Side-chain changes in a minibinder against a DUF6572 protein

The target was a DUF6572 domain-containing protein from Niveibacterium umoris. The site comprised an exposed strand, the adjoining sheet face and nearby loop and helix residues.

Target sequence: GIMKNRCGIRHPDVVDLVTNGDDAFRLVLVEEQELTDDDALELQQKLNNYLGFALDGPLLERYPEASGKQACIRVDLYVQPSPFILEFLRQYAKAIDEYGVSFELSVNGRELEYPA

Starting minibinder, 93 residues: MAKKLMSINAKEPKTGRLLPLAYAPADSSEEVRAKAIVDAALQIDRVLKDGKARIVLRSEEGEEERSLREFLEEIERNPVAREILEEAKRRRQ

This is the structural model for those sequences.
């Protein structure tokens, strides 16, 4: 049988990985499978859940060590996504910047730059 | 909906205090676990630079403690974690 995978867009209510970095407190979405255009709504739902957690009091309530640190939403993709998914992520990054939440993206271990 | 977490922590040698470095669901895939381990390792190198820091892996099942050297050696022996670490190091130059 398949080992249960509790990460990725199929689990929109889960923060896949939290890292307490020197420069930022990161909520990390980890997606091991290829994202195609059909996955955009689930991806959006998960990322909006991350944003809600980052903006509301629950972040500091659950992770008091995040106090005073830059909040960051990070997406780590292991397979190159479609161009549509990349453009969605670019627009998402712009949208959350106005709330003071930074955005990071990697694909297959390679950091991608998004305009501020 | 309760989520069980594991955490990776740096332990201050003189005080025994733990600094949480990463959290992941306890039922995470091998890939997510490897990423958590590597991210923790990169933070230790930046935050606690004395080489004497110890690593504490905490879960509901208990704690497992490693020296920093043992932790890094486990990364080197794990192909998934090693690949992640090598890519992260390339980006830092």
């Amino acid at each position: 049988g398949i080992m249960k995978n509790r990460c990725g867009i199929r689990h929109p209510d889960v923060v896949d990985l939290v890292t307490n970095g020197d420069d930022a407190f990161r909520l990390v979405l980890v997606e091991e499978q290829e994202l195609t255009d059909d996955d955009a709504l689930e991806l959006q739902q998960k990322l909006n859940n991350y944003l809600g957690f980052a903006l509301d009091g629950p972040l500091l309530e659950r992770y008091p060590e995040a106090s005073g640190k830059q909040a960051c939403i990070r997406v780590d993709l292991y397979v190159q996504p479609s161009p549509f998914i990349l453009e969605f992520l670019r627009q998402y990054a712009k949208a959350i910047d106005e709330y003071g939440v930074s955005f990071e993206l990697s694909v297959n271990g390679r950091e991608l730059e998004y305009p501020a | 909906m309760a989520k069980k977490l594991m955490s990776i922590n740096a332990k201050e040698p003189k005080t025994g205090r733990l600094l949480p470095l990463a959290y992941a669901p306890a039922d995470s895939s091998e890939e997510v676990r490897a990423k958590a381990i590597v991210d923790a390792a990169l933070q230790i190198d930046r935050v606690l630079k004395d080489g004497k820091a110890r690593i504490v892996l905490r879960s509901e099942e208990g704690e497992e403690e490693r020296s920093l050297r043992e932790f890094l050696e486990e990364i080197e022996r794990n192909p998934v974690a090693r690949e992640i670490l090598e890519e992260a190091k390339r980006r830092r130059q």

All structures and outcomes here were predicted, not measured, and real binding may differ. Initially, the binder's second strand paired with target V18 and N20, while its first helix lay across target L17, T19, V30, D76 and Y78. Each trial changed the baseline, the best binder design so far.

In trial 1, the predicted outcome for A24I was a large loss against the baseline. The second-strand alanine had only grazed target D16 and L17, and the variant could not be placed reliably. Isoleucine may have been hard to accommodate in this background.

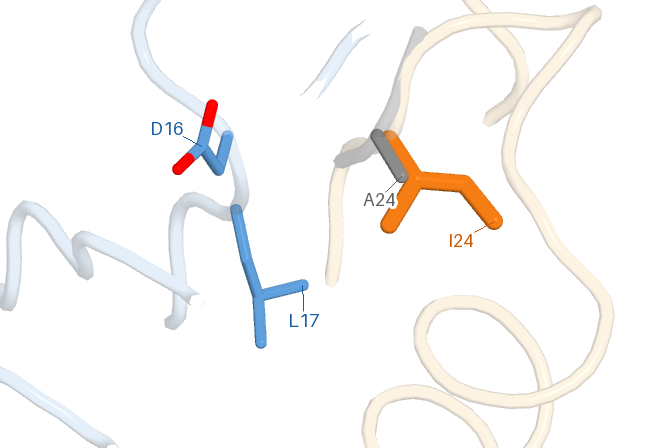
A24I overlaid on the baseline pose near target D16 and L17, with the old side chain gray, the new one orange and target residues blue. These views use one predicted model apiece and draw its polar contacts as dashes; a bond that most other predictions lack is treated as absent in the text.

Predicted binding with P25A/E31D/E87R worsened sharply in trial 2. Binder E31 had hydrogen-bonded to target Y78, E87 had rested against target G109, and P25 had skirted target V14 to D16. No dependable complex emerged. The shorter aspartate may have fallen short of the tyrosine, though its effect was not isolated.

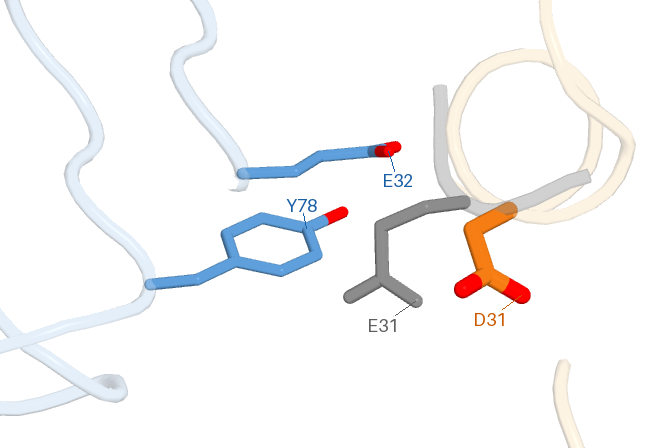
E31D with target E32 and Y78.

Relative to the baseline, Y23F/A24I/D27P greatly weakened the modelled association in trial 3. The pose became uncertain. Besides repeating A24I, the changes removed the hydroxyl from Y23, which had hydrogen-bonded to target E65, and the loop carboxylate that had paired with target R6.

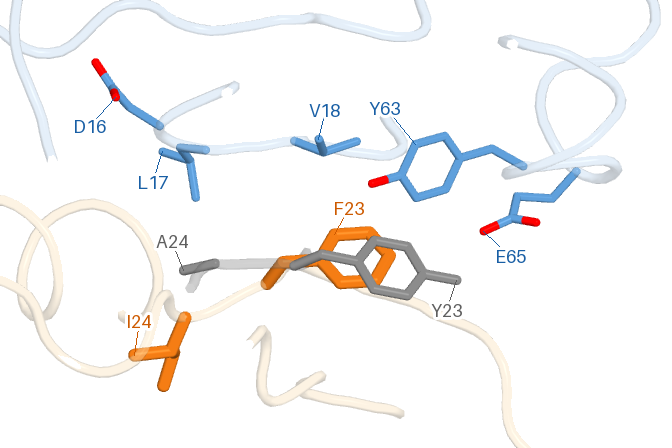
Y23F/A24I overlaid on the baseline pose near target L17, V18, Y63 and E65.

Given L19E/K35L/R46G in trial 4, expected binding was much diminished. Binder L19 had been peripheral, but K35 and R46 had formed salt bridges with target D76 and D22, respectively. Removing both positive charges while adding a negative one probably suited this acidic surface poorly, and the binder found no clear placement.

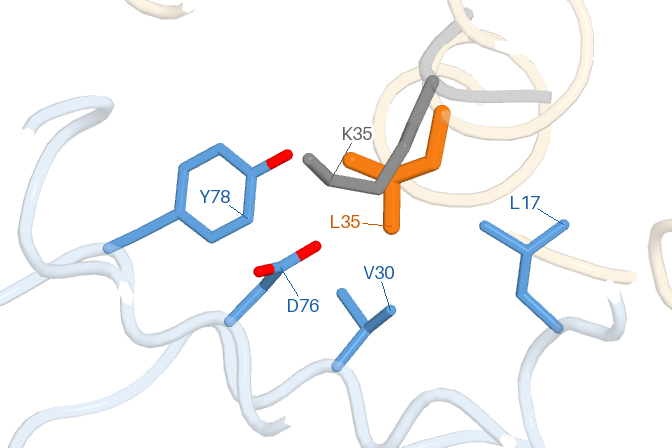
K35L overlaid on the baseline pose near target L17, V30, D76 and Y78.

The computed outcome for P20H in trial 5 was a loss. The proline's backbone had hydrogen-bonded to target N20, whereas the variant had no trustworthy pose. The rigid ring may have held this part of the strand in shape.

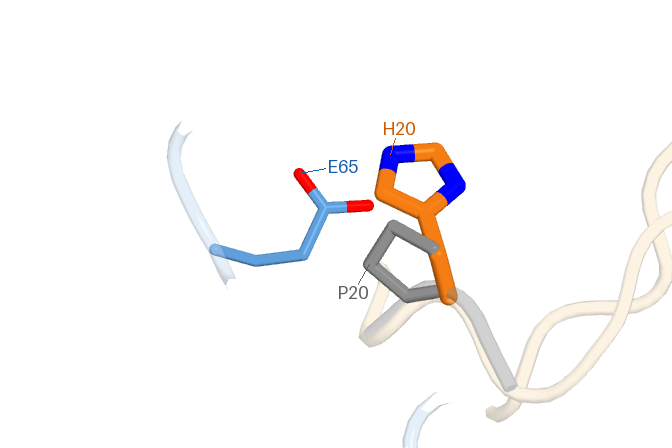
P20H overlaid on the baseline pose near target E65.

In trial 6, modelled binding with A24V/D27E/E61D worsened greatly. Valine added branching near target L17, glutamate lengthened the salt-bridge partner of target R6, and binder E61 had made no lasting contact. With the docking unresolved, the cause remained unclear.

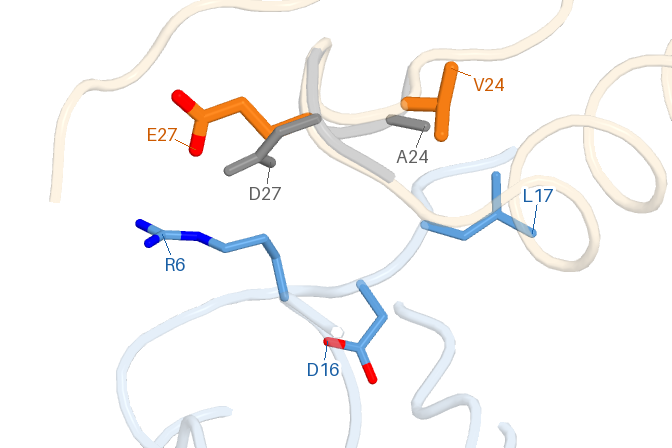
A24V/D27E with target R6, D16 and L17.

Against the baseline, N9Y/A24I/D39A greatly strengthened the predicted association in trial 7 and was carried forward. Binder I24 now packed against target L17, and P25 settled onto target D16. A39 kept the aspartate's contact with target T19, while position 9 stayed off the interface. Because A24I alone had fared badly, one or both accompanying changes evidently mattered. Removing a carboxylate from the contact face may have made burial less costly.

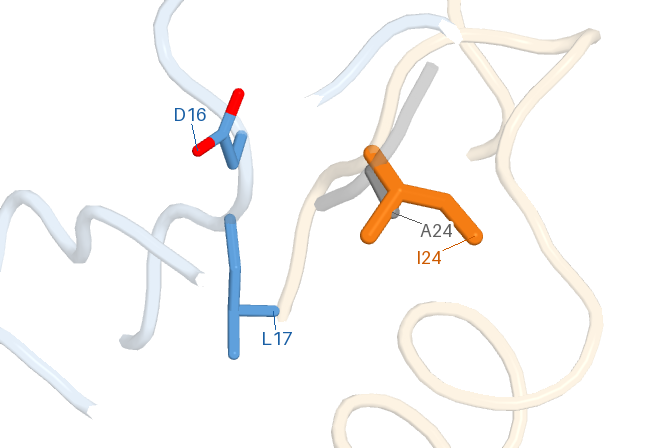
A24I with target D16 and L17.

With V80L in trial 8, expected binding improved, and the variant became the baseline. Neither side chain at this third-helix position steadily touched the target, and binder Q43 lost a hydrogen bond to target D22. The contacts did not explain the gain, though better packing within the binder was possible.

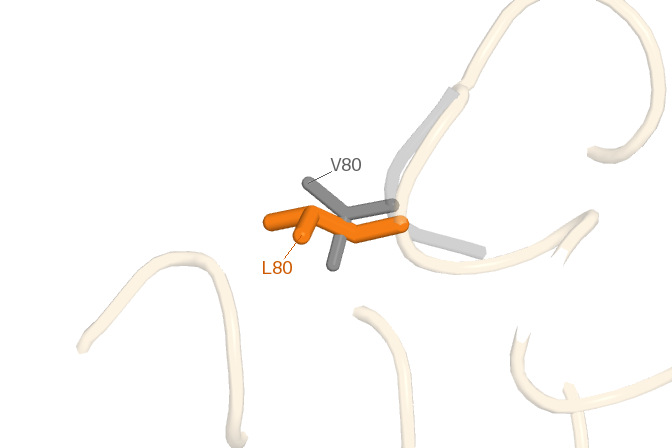
V80L, with no target residue close enough to draw.

For M1L/L21Q/A36L in trial 9, the predicted result was a large loss. Binder M1 had lain against target D13, V14, V15 and Y50, L21 had paired backbones with target N20, and A36 had brushed target L17. Leucine at position 36 may have crowded the helix against the sheet, but no reliable pose was available to show this.

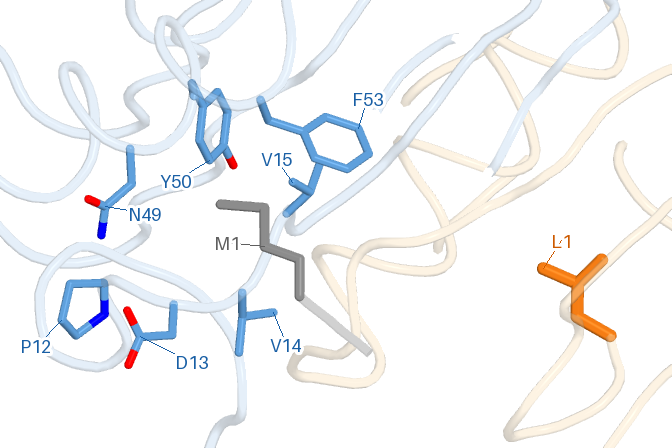
M1L overlaid on the baseline pose near target D13, V14, V15 and Y50.

Computed binding with L21Q/A22G/R46Y fell steeply in trial 10. Tyrosine could not reproduce the salt bridge from R46 to target D22, and glycine may have loosened the strand beside L21's backbone bond to target N20. The binder's placement became doubtful.

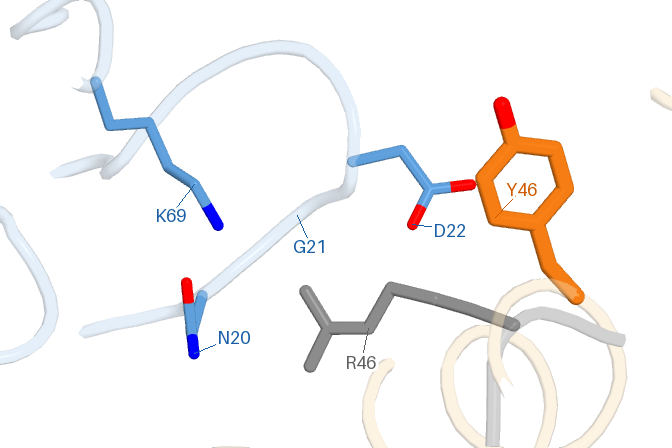
R46Y overlaid on the baseline pose near target N20, G21, D22 and K69.

Compared with the baseline, L19V/P20A/L21Y greatly weakened the modelled association in trial 11. Both backbone links to target N20 survived, and binder V19 just reached that residue. Elsewhere, A39 lost contact with target T19 and Q43 regained a hydrogen bond to target D22. These modest shifts did not account for so large a decline.

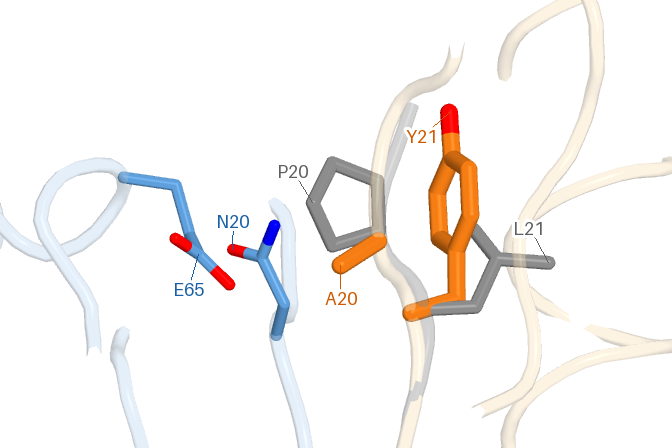
P20A/L21Y with target N20 and E65.

Given P20V in trial 12, the model expected much poorer binding. Valine retained the backbone bond to target N20 and the contact with target E65, and also reached target F25 and Y63. However, binder Y23 lost its hydrogen bond to target E65. The extra packing apparently could not replace that bond or the proline's restraint on the backbone.

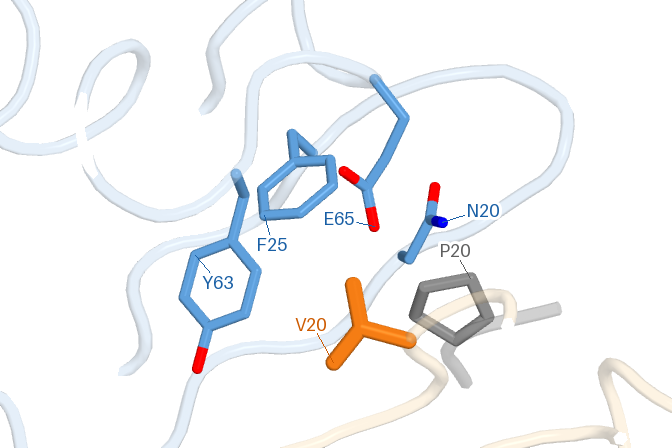
P20V with target N20, F25, Y63 and E65.

The predicted outcome for P25G/K35M/Q43S in trial 13 was a heavy loss. Binder P25 had met target D16, and Q43 had reached target G21 and D22. Methionine preserved much of K35's length but could not form its salt bridge with target D76 or donate a hydrogen bond to target Y78. Any of these changes could have left the complex poorly defined.

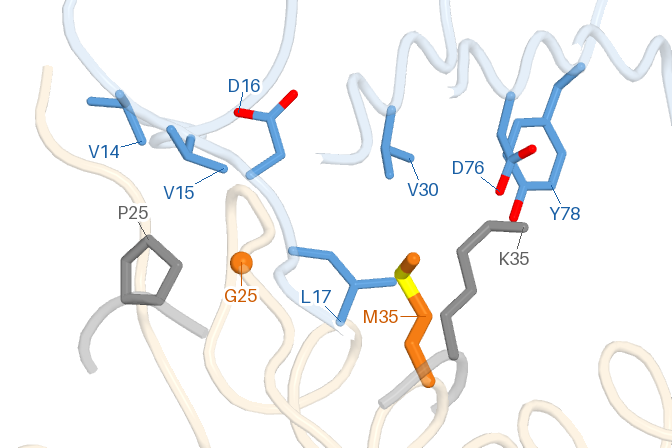
P25G/K35M overlaid on the baseline pose near target D16, L17, V30, D76 and Y78.

In trial 14, predicted binding with L21M/V47R/E87N improved, and all three changes were kept. Unlike valine, R47 reached from the first helix to the target, contacting its D22 and hydrogen-bonding to its backbone at N20 and G21. M21 preserved the strand pairing, and N87 remained marginal near target G109. The arginine plausibly helped despite the like charge of nearby target K69, but it was not tested alone.

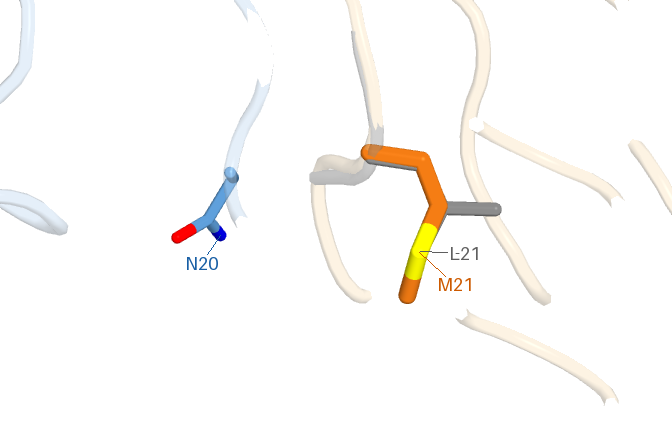
L21M with target N20.

Relative to this baseline, I24E/S28I/R90H severely weakened the computed association in trial 15. Binder S28 had been at the rim and R90 outside the interface, whereas I24 had rested on target L17. The variant's pose was uncertain, but a carboxylate beside that leucine and the acidic target D16 was probably unfavorable.

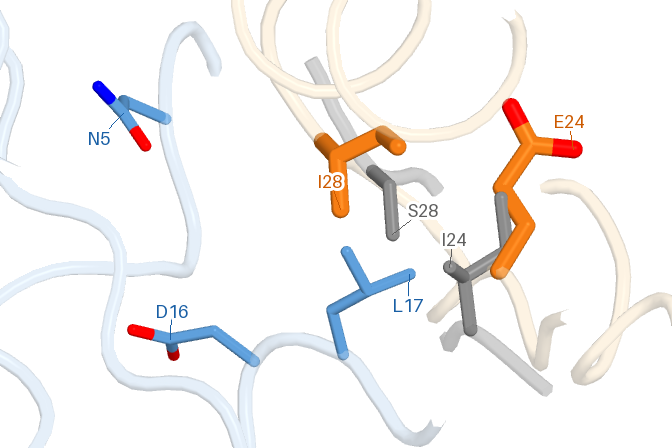
I24E/S28I with target N5, D16 and L17.

With I24F in trial 16, expected binding was essentially unaltered, and the baseline stood. Phenylalanine made only glancing contact with target D16 and L17, suggesting that isoleucine's closer packing was dispensable in this background.

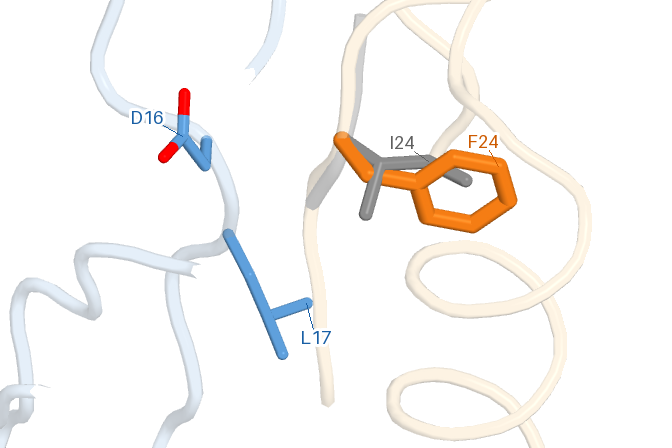
I24F with target D16 and L17.

The modelled outcome for R91K in trial 17 was about even, so arginine stayed. This third-helix position exchanged a salt bridge with target E111 for a hydrogen bond to the backbone of target G109, with lysine lying against target R110 and E111. The two arrangements appeared comparable.

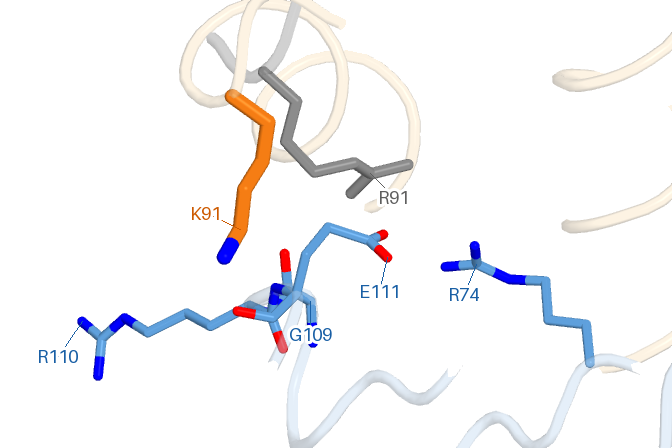
R91K with target R74, G109, R110 and E111.

Predicted binding with P20N/Y23W/R47Q worsened greatly in trial 18. The changes removed the strand proline, enlarged the ring seated against target V18, Y63 and E65, and took away a positive charge beside target D22. No credible pose resulted, and their effects could not be separated.

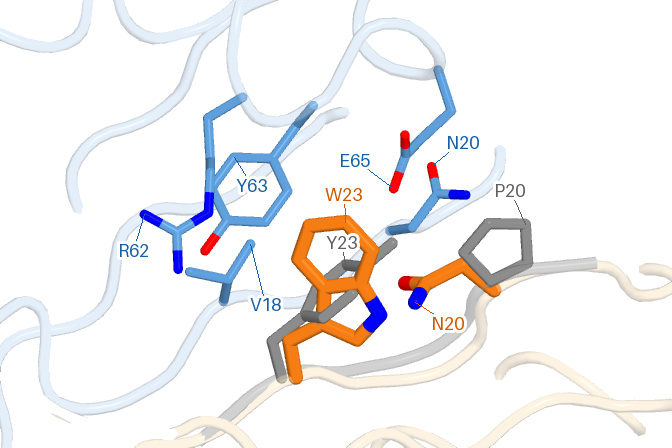
P20N/Y23W overlaid on the baseline pose near target V18, N20, R62, Y63 and E65.

The best design came from trial 14 and carried N9Y/L21M/A24I/D39A/V47R/V80L/E87N. It had a confidently modelled interface and was predicted to bind far better than the start.

Final sequence: MAKKLMSIYAKEPKTGRLLPMAYIPADSSEEVRAKAIVAAALQIDRRLKDGKARIVLRSEEGEEERSLREFLEEIERNPLAREILENAKRRRQ

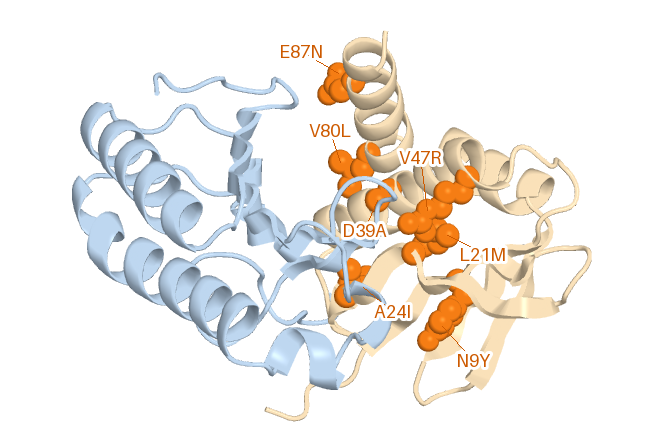
The final complex, with the target pale blue, the binder pale orange and side chains that differ from the start as orange spheres.

Overall, the predictions favored a binder strand paired with target V18 and N20 through the backbone at positions 23 and 21. That strand carried proline at 20, tyrosine at 23 against target Y63 and E65, and a hydrophobic residue at 24 near target L17, although bulk there was tolerated only in designs containing N9Y/D39A. On the first helix, the favored designs kept E31 against target Y78, lysine at 35 against target D76, a small neutral residue at 39, and arginines at 46 and 47 near target D22. Most of these preferences were inferred from combined changes. Single changes supported leucine at 80, away from the interface, and either arginine or lysine at 91. The predictions argued against replacing P20, even for extra contact, and against combinations that put glycine or acidic residues in the pairing strand or stripped positive charges from the first helix.